# Mutating a minibinder against PnpD

Our target was the Pseudomonas protein PnpD, or possibly one domain of it: MALHHKLCHTLGVTFNLPHAETHTIVLPDAIAYNEDHAKAQTARISFALGVEGTVPGAALALYDLAVELGAPTALESLGVGEGDMQRAADIALQNPYWNPAPIEHDAILKLLSNALQGNRPA

Our starting design was this 82-residue minibinder: MLNFLNFDSSPTRKIKFAKAIDLIVSILKITDGMSPKQEKKIRKFIYSRAGLSDDEEITKSEAKNLWLEAVSFLEYLMKAAQ

Folding the sequences together gives this model.
């Protein structure tokens, strides 16, 4: 169980958000968060999507794929706001869990704020 | 039901099924982490669900739907292990 799974579970339980949309919206930012600590897996994602060697390769490609497929990209479209992201970050950090990259509150909040607004991952 | 979205029929909208499996498994290893046993079950699930061979092609839209099903199945496997 890692950051993407934990955040999506927290968002879904806390705010009653739909499973498929929540996972789709958060995924690009979660990949970006872990990119430097999961290079073998992000390289495989980039290769499968035809974007190998680009920066930010896998995360941006997954975001652009969601846009291309007409999937939702912003948590705000599901009825949540910035204050909810603060609460989600606090809840998600209550218990330790494994993740490729270190878990830091400010970084998680930044991830959630980007997912809220539907911005392209950095 | 699994019709293409109107994105066009270019080769970049399809990938080999073997690549789609590798894409899905690579995502899950980052988002959830998997034991070798869980990975084996996920790969079996994907093959059974899609009914495709490695050399056949799948659209990126179909791969996304298959990823979401694999997420749900992995959640089931993790819950059953508790």
């Amino acid at each position: 169980m890692a950051l993407h799974h934990k955040l999506c579970h927290t968002l879904g339980v806390t705010f009653n958000l739909p499973h498929a949309e929540t996972h789709t919206i958060v995924l690009p930012d979660a990949i970006a968060y872990n990119e430097d600590h999961a290079k073998a897996q992000t390289a495989r994602i980039s290769f499968a999507l035809g974007v190998e060697g680009t920066v930010p390769g896998a995360a941006l490609a997954l975001y652009d794929l969601a846009v291309e497929l007409g999937a939702p990209t912003a948590l705000e479209s599901l009825g949540v706001g910035e204050g909810d992201m603060q609460r989600a970050a606090d809840i998600a950090l209550q218990n330790p869990y494994w993740n490729p990259a270190p878990i830091e509150h400010d970084a998680i909040l930044k991830l959630l704020s980007n997912a809220l607004q539907g911005n392209r991952p950095a | 039901m699994l019709n293409f979205l109107n994105f066009d029929s270019s080769p970049t909208r399809k990938i080999k099924f073997a690549k789609a499996i590798d894409l899905i498994v690579s995502i899950l290893k980052i988002t959830d982490g998997m034991s070798p046993k869980q990975e084996k079950k996920i790969r079996k699930f994907i093959y059974s669900r899609a009914g495709l061979s490695d050399d056949e092609e799948i659209t990126k839209s179909e791969a996304k739907n298959l990823w979401l099903e694999a997420v749900s199945f992995l959640e089931y496997l993790m819950k059953a292990a508790q």

The site was mostly helical. The binder's first helix lay along the target's Gln41, Arg44 and Ile45 and ended by His4 and His5, while its third helix faced the target's His19, His23, Thr24, Leu27 and Leu69.

Every structure here was a computer model, and every binding outcome a prediction drawn from it, with nothing measured. Each candidate was made from the best design so far, which I'll call the template.

## L23F, T31V and L68W

Let's begin with the binder's Leu23, which rested on the target's Ile45, Ala48 and Leu49. Binder Thr31 made backbone hydrogen bonds to target Ala2 and His5, and binder Leu68 touched target Ala20. Relative to the template, this candidate was predicted to bind far worse. It had no reliable placement, so crowding by the larger rings was only a guess.

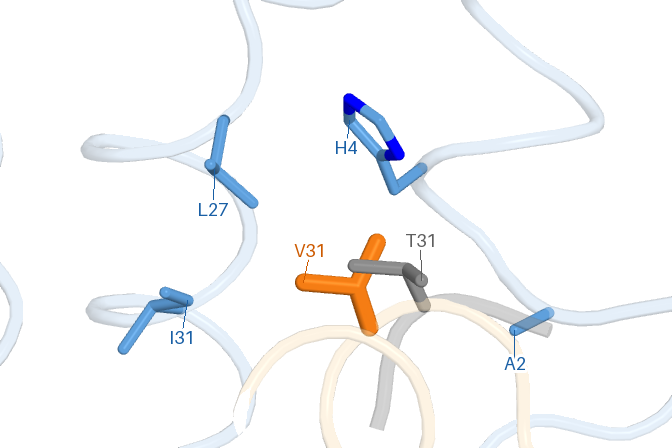
T31V near the target's Ala2, His4, Leu27 and Ile31, with the old side chain gray, the new one orange and target residues blue. The close-ups each come from a single predicted structure, whose polar contacts are dashed; the text counts only contacts that most of the models share.

## D32L, S72D and E75R

Here the binder's Asp32 hydrogen-bonded to the target's Met1 and His5, Ser72 grazed His19, and Glu75 hydrogen-bonded to His19 and His23. With these mutations, the modelled binding was looser. The binder shifted: Asp72 reached the backbone of target Ala20, but Leu32 lost Met1 and Arg75 lost His23. Disrupting that polar network may have outweighed the gain.

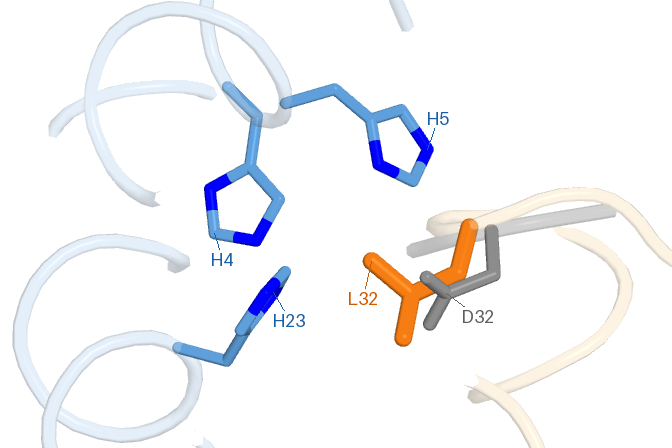
D32L by the target's His4, His5 and His23, with the old binder overlaid on the new pose.

## E75Y

Next, the binder's Glu75 alone gave up its place among the target's His5, His19 and His23. There was reason to expect binding neither stronger nor weaker. Tyrosine leaned on His19, and the binder moved, bringing its Phe4 against the target while breaking its Asp22 salt bridge to target Arg44. Gains and losses apparently balanced.

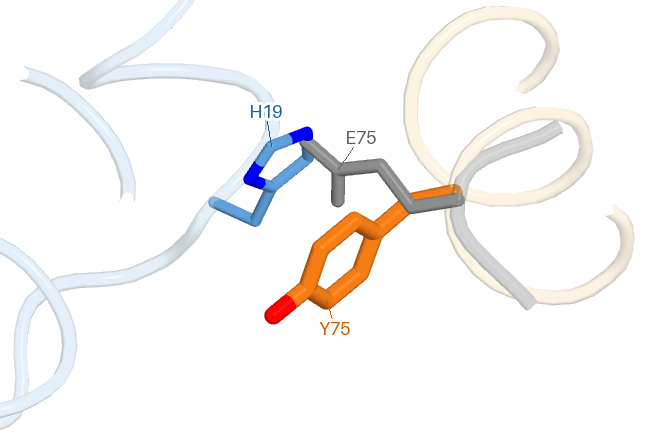
E75Y by the target's His19, with the old binder overlaid on the new pose.

## I27F, K29L and W67L

The binder's Ile27 sat against the target's Leu27 and Ile45, Lys29 against Gln41, and Trp67 across His23, Thr24 and Leu27. Through these mutations, predicted affinity fell sharply. No dependable complex emerged. Losing the broad tryptophan ring was a plausible cause, though I couldn't separate it from the others.

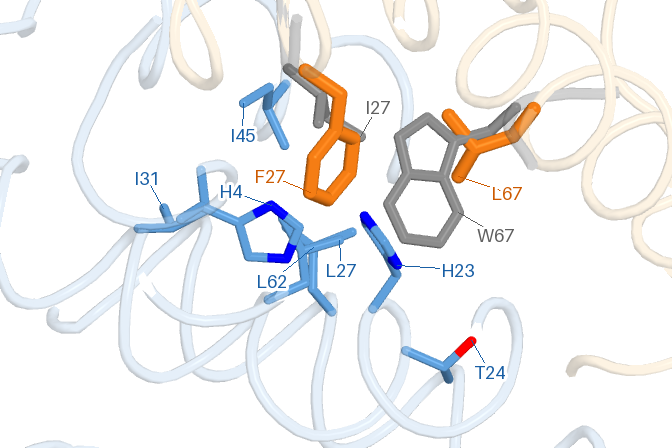
I27F and W67L overlaid on the earlier pose, near the target's His23, Thr24, Leu27 and Ile45.

## K19E

This mutation reversed the charge of the binder's Lys19, which lay against the target's Phe47 and Ala48. It seemed to do essentially nothing to computed binding. Glutamate found no lasting partner, but the binder resettled, with its Ile27 reaching target Leu62, which perhaps compensated.

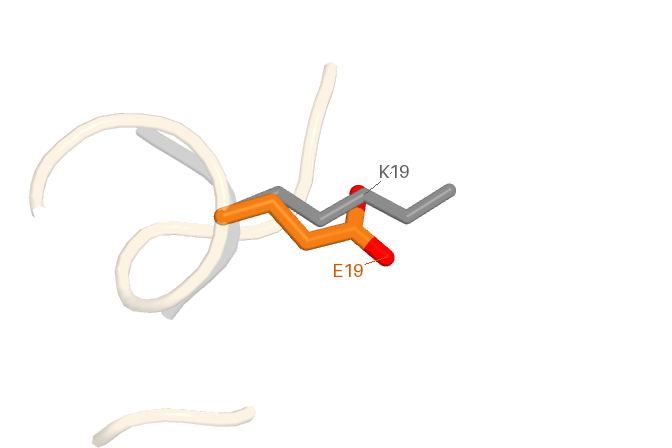
K19E, with the old binder overlaid on the new pose and no target residue close enough to draw.

## I15F, T31N and G33W

The binder's Ile15 and Gly33 only brushed the target's Ala48 and Trp98, respectively, while Thr31 nestled against His4. Compared with the template, predicted binding was much worse. Without a trustworthy pose, I could only suspect that the end of the first helix tolerated these side chains poorly.

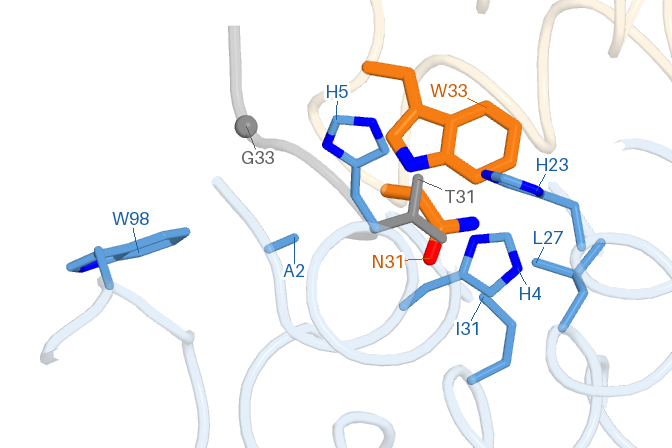
T31N and G33W near the target's Ala2, His4, His5 and Trp98.

## V71N

Now take the binder's Val71, which leaned on the target's His23. With asparagine there, the binder was predicted to hold about as tightly as the template. The contact dwindled to a graze, suggesting that valine's nonpolar packing had contributed little.

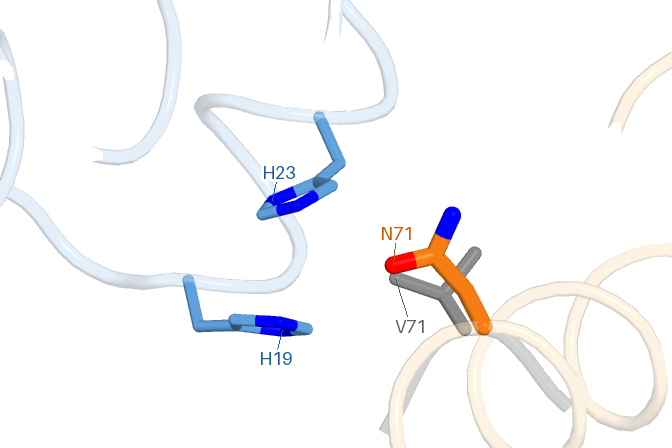
V71N beside the target's His19 and His23.

## E75D

This shortened the binder's Glu75, the hydrogen-bonding partner of the target's His19 and His23, while keeping its charge. We could expect binding of about the same strength. Aspartate bonded to target His5 instead, and binder Ser72 took over His19. These histidines seemed to accept several polar arrangements.

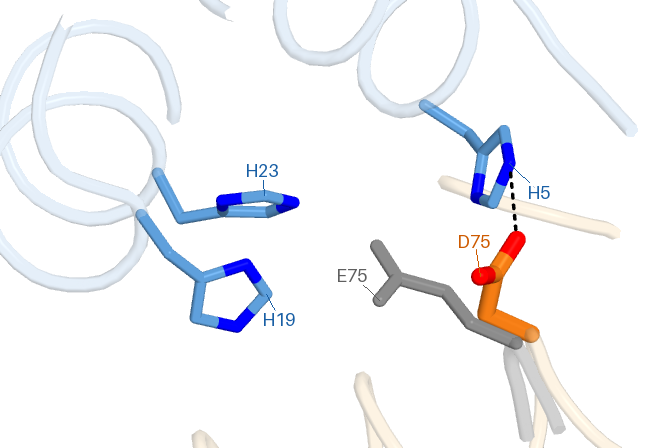
E75D among the target's His5, His19 and His23.

## I27V

Here the binder's Ile27, lying on the target's Leu27 and Ile45, was trimmed by one carbon. Predicted affinity held steady. Valine kept both partners, so a smaller branched side chain apparently served this hydrophobic patch adequately.

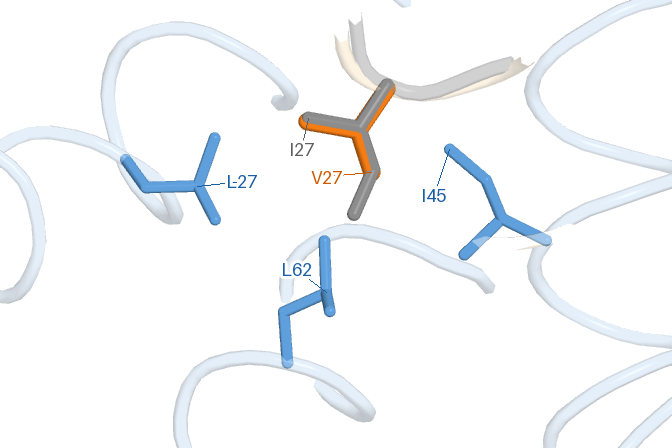
I27V near the target's Leu27, Ile45 and Leu62.

## D32W, K64T and W67N

The binder's Asp32 bonded to the target's Met1 and His5, Lys64 lay along Thr24 and Leu69, and Trp67 covered His23, Thr24 and Leu27. These mutations seemed to hurt badly in the prediction. Trp32 lost the His5 hydrogen bond, Thr64 kept only Leu69, and Asn67 had no stable contact. Uncovering the target's Thr24 and Leu27 was a likely cost, though no mutation was isolated.

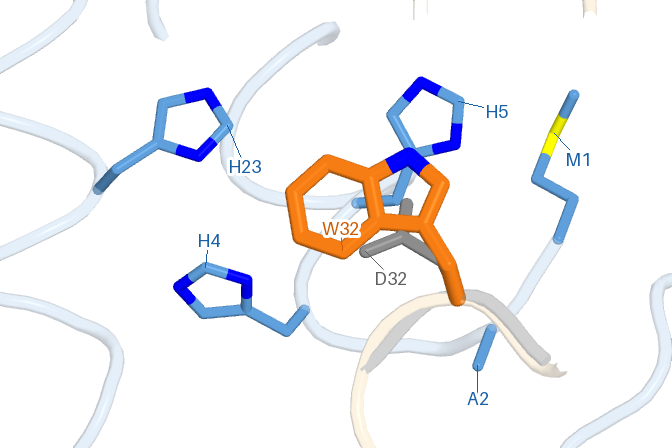
D32W near the target's Met1, His4, His5 and His23.

## F7Y, L23F and D32E

The binder's Phe7 skimmed the target's Glu68, Leu23 sat on Ile45, Ala48 and Leu49, and Asp32 bonded to Met1 and His5. Relative to the template, this candidate was predicted to bind worse. Tyr7 had no regular partner, Phe23 exchanged Ala48 for Leu62, and Glu32 preserved aspartate's contacts. Binder Thr31 lost its backbone bond to target His5, but these small changes didn't clearly explain the decline.

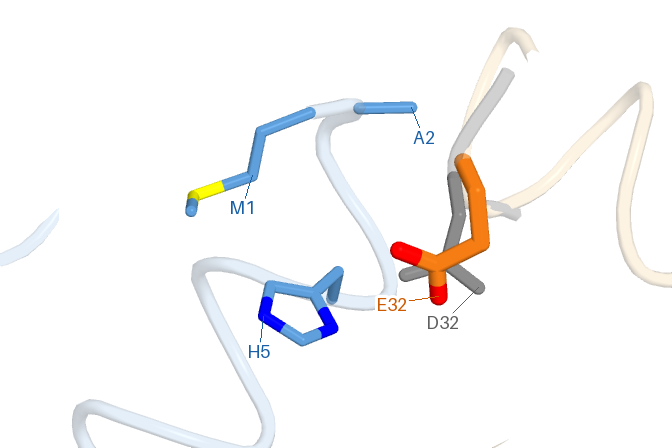
D32E near the target's Met1, Ala2 and His5.

## G33S, V71F and E75W

Before these mutations, the binder's Gly33 was just touching the target's Trp98, Val71 met His23, and Glu75 bonded to His19 and His23. Afterwards, modelled binding was far looser. The binder shifted, with Ser33 grazing target Met1, Phe71 spreading over His4, Ala20 and His23, and Trp75 holding His19. Tyrosine alone had been tolerated at 75, so perhaps paired rings were too bulky, or the glycine mattered.

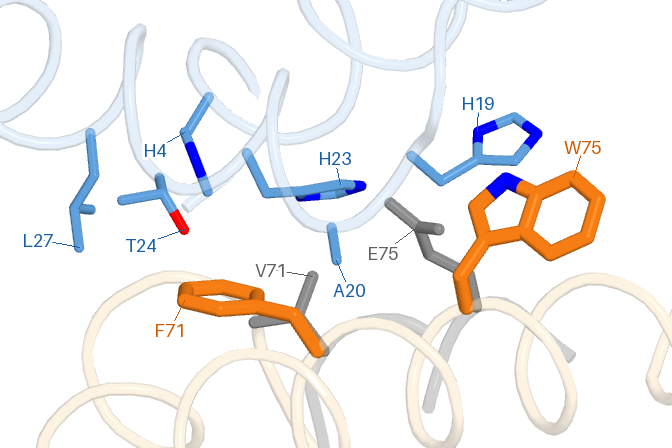
V71F and E75W near the target's His4, His19, Ala20 and His23, with the old binder overlaid on the new pose.

## K64W

Consider the binder's Lys64 by itself, stretched along the target's Thr24 and Leu69. There was reason to expect that tryptophan made binding stronger. Its ring lay against the target's Thr24, Leu27, Leu65, Ala66 and Leu69 and hydrogen-bonded to Thr24, while binder Leu5 settled onto target Ala20 and Glu21. An indole offers a wide nonpolar face and a hydrogen-bond donor, which probably suited this leucine-lined surface better than a flexible, charged lysine. This candidate became the template.

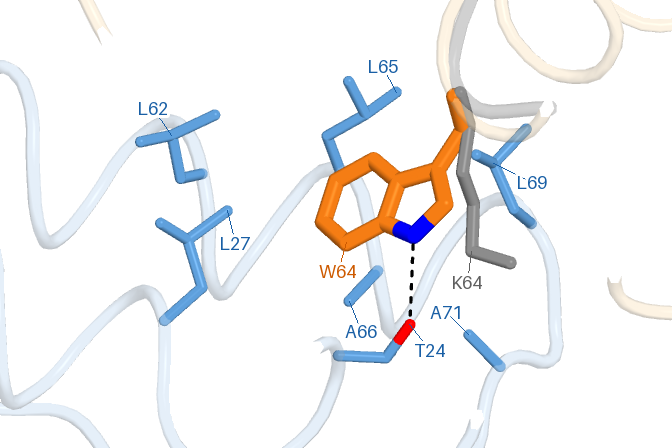
K64W among the target's Thr24, Leu27, Leu65, Ala66 and Leu69.

## I15M, D22E and D32H

On that template, the binder's Ile15 grazed the target's Ala48, Asp22 formed a salt bridge with Arg44, and Asp32 hydrogen-bonded to His5. Through these mutations, predicted affinity rose. Met15 still only grazed Ala48, and Glu22 lost the bridge. His32 rested on target His5 and bonded backbone to backbone with Met1, while binder Thr31 traded its backbone bond to target Ala2 for one to His5. A better seat for the helix end was possible, but no single mutation could take the credit. All three were carried into the new template.

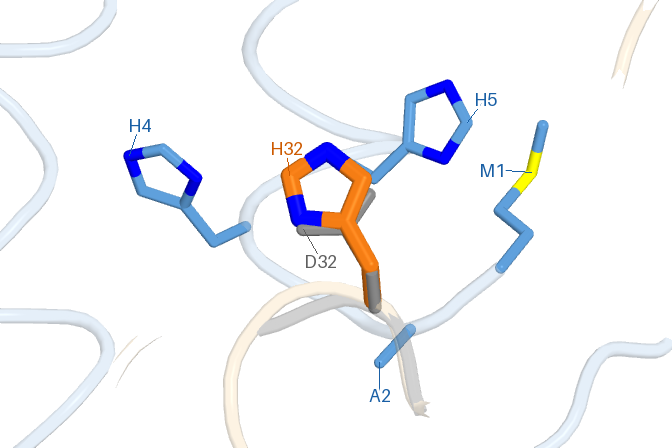
D32H near the target's Met1, Ala2, His4 and His5.

## T59R

The binder's Thr59, on a strand, had no persistent contact with the target. The mutation seemed to leave predicted binding where it was. Arginine found no partner either. Binder Leu2 replaced Leu5 against the target's Ala20, Glu21 and Thr24, apparently an even exchange.

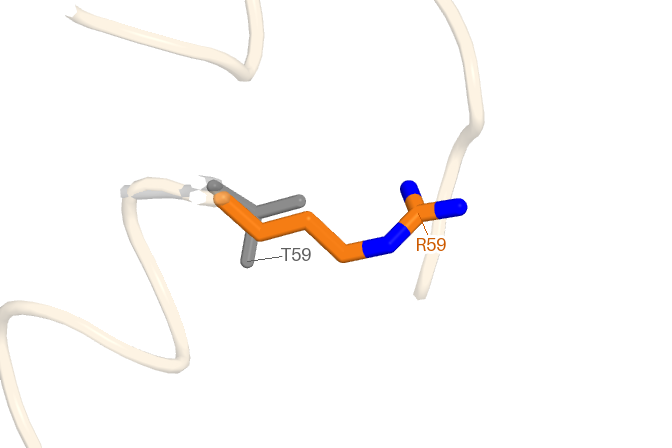
T59R, with no target residue close enough to draw.

## D8N

This removed the charge from the binder's Asp8, a loop residue without a regular target partner. Against the template, computed binding was about the same. Asn8 also stayed unengaged, probably explaining the indifference, although binder Asn3 gained a hydrogen bond to target His19.

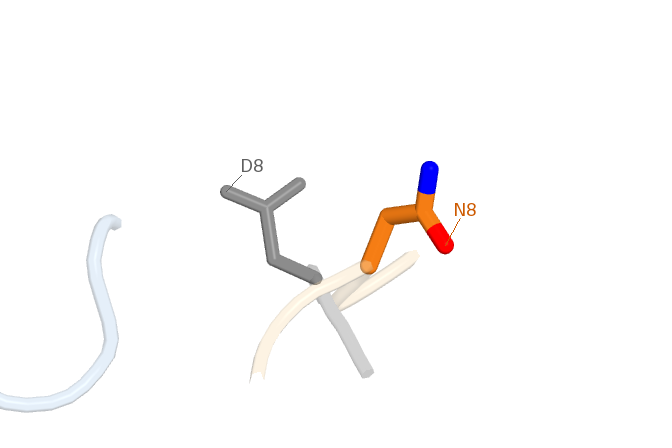
D8N, with no target residue near enough to show.

## D8N, S26A and S72D

The binder's Asp8 was free of the target, Ser26 hydrogen-bonded to Gln41 and touched Ile45, and Ser72 brushed His19. With these mutations, the binder was expected to hold much like the template. Asn8 remained free, Ala26 touched target Gln41 and Arg44 without the hydrogen bond, and Asp72 gained one to His19. That could have been a trade, or neither bond mattered much.

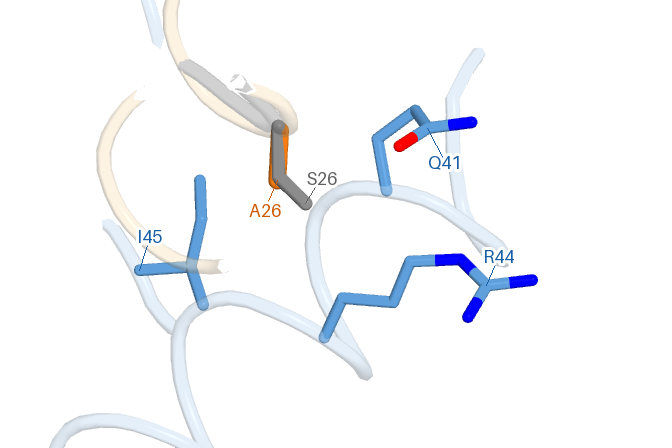
S26A, in the combined candidate, near the target's Gln41, Arg44 and Ile45.

## S26A

What about removing only the binder's Ser26 hydroxyl, which bonded to the target's Gln41? The prediction was for neither stronger nor weaker binding. Alanine fitted against the target's Gln41, Arg44 and Ile45, suggesting that the hydrogen bond was dispensable. Binder Glu22 bridged to Arg44, though the binder's positive Lys29 and Arg43 also came near it.

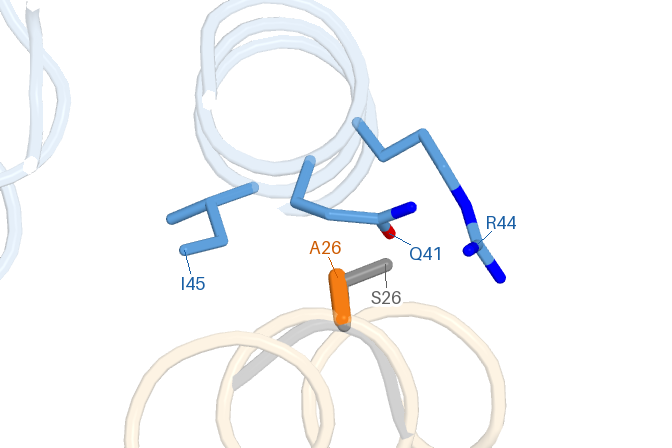
S26A alone, near the target's Gln41, Arg44 and Ile45.

## L2N

The binder's Leu2 made only glancing contact with the target's His19 and Ala20. With this mutation, modelled affinity stayed level. Asparagine kept no stable contact, so there had probably been little to lose.

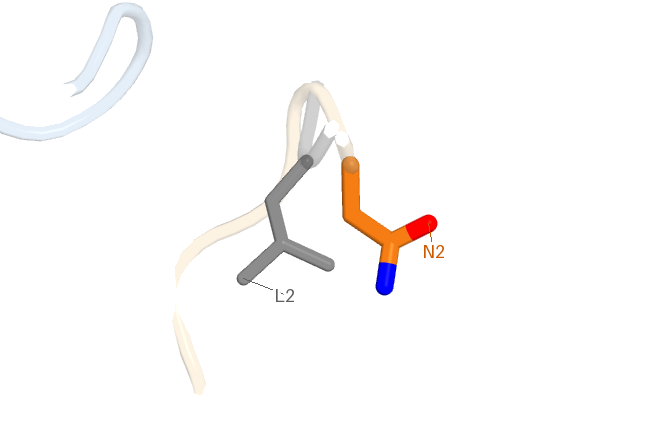
L2N, with no target residue close enough to draw.

## What the target wanted

The best design carried K64W, I15M, D22E and D32H, and was predicted to bind better than the start, with a confidently modelled interface: MLNFLNFDSSPTRKMKFAKAIELIVSILKITHGMSPKQEKKIRKFIYSRAGLSDDEEITKSEAWNLWLEAVSFLEYLMKAAQ

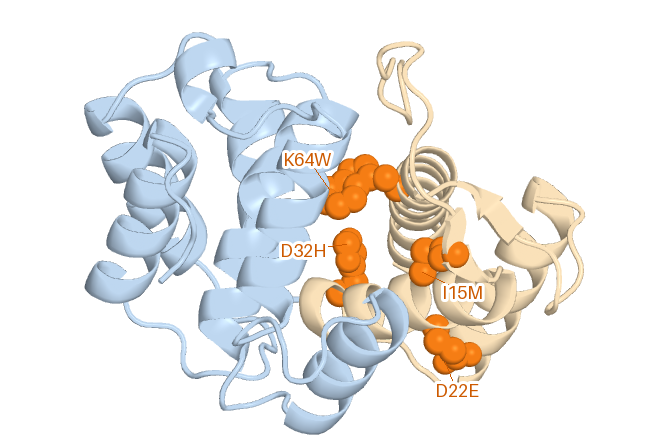
The whole final complex, with the target pale blue, the binder pale orange and side chains that differ from the start as orange spheres.

So what should you take away? The predictions favored broad aromatic coverage of the target's Thr24 and Leu27. Tryptophan at binder position 64 was the only mutation that improved predicted binding alone, and both candidates that replaced its neighbor Trp67 fared far worse, albeit with other mutations present.

Along the first helix, they favored aliphatic side chains: the binder's Leu23 and Ile27, or valine at 27, against the target's Leu27, Ile45 and Leu49. Binder Ile30 covered target Ile31 and Ala38 but was never varied. At the helix end, the preferred arrangement had the binder's Thr31 and His32 making backbone bonds to the target's His5 and Met1.

Individual polar contacts looked negotiable. Binder position 26 accepted alanine, 75 accepted aspartate or tyrosine, and the best design lacked the salt bridge to target Arg44. Mutations at the binder's peripheral positions 2, 8 and 59 gained nothing. The predictions argued against shrinking Trp67, replacing Thr31 or Gly33, and putting rings at binder positions 23 or 27, or at 71 and 75 together, although each of those warnings came from mutations made in combination.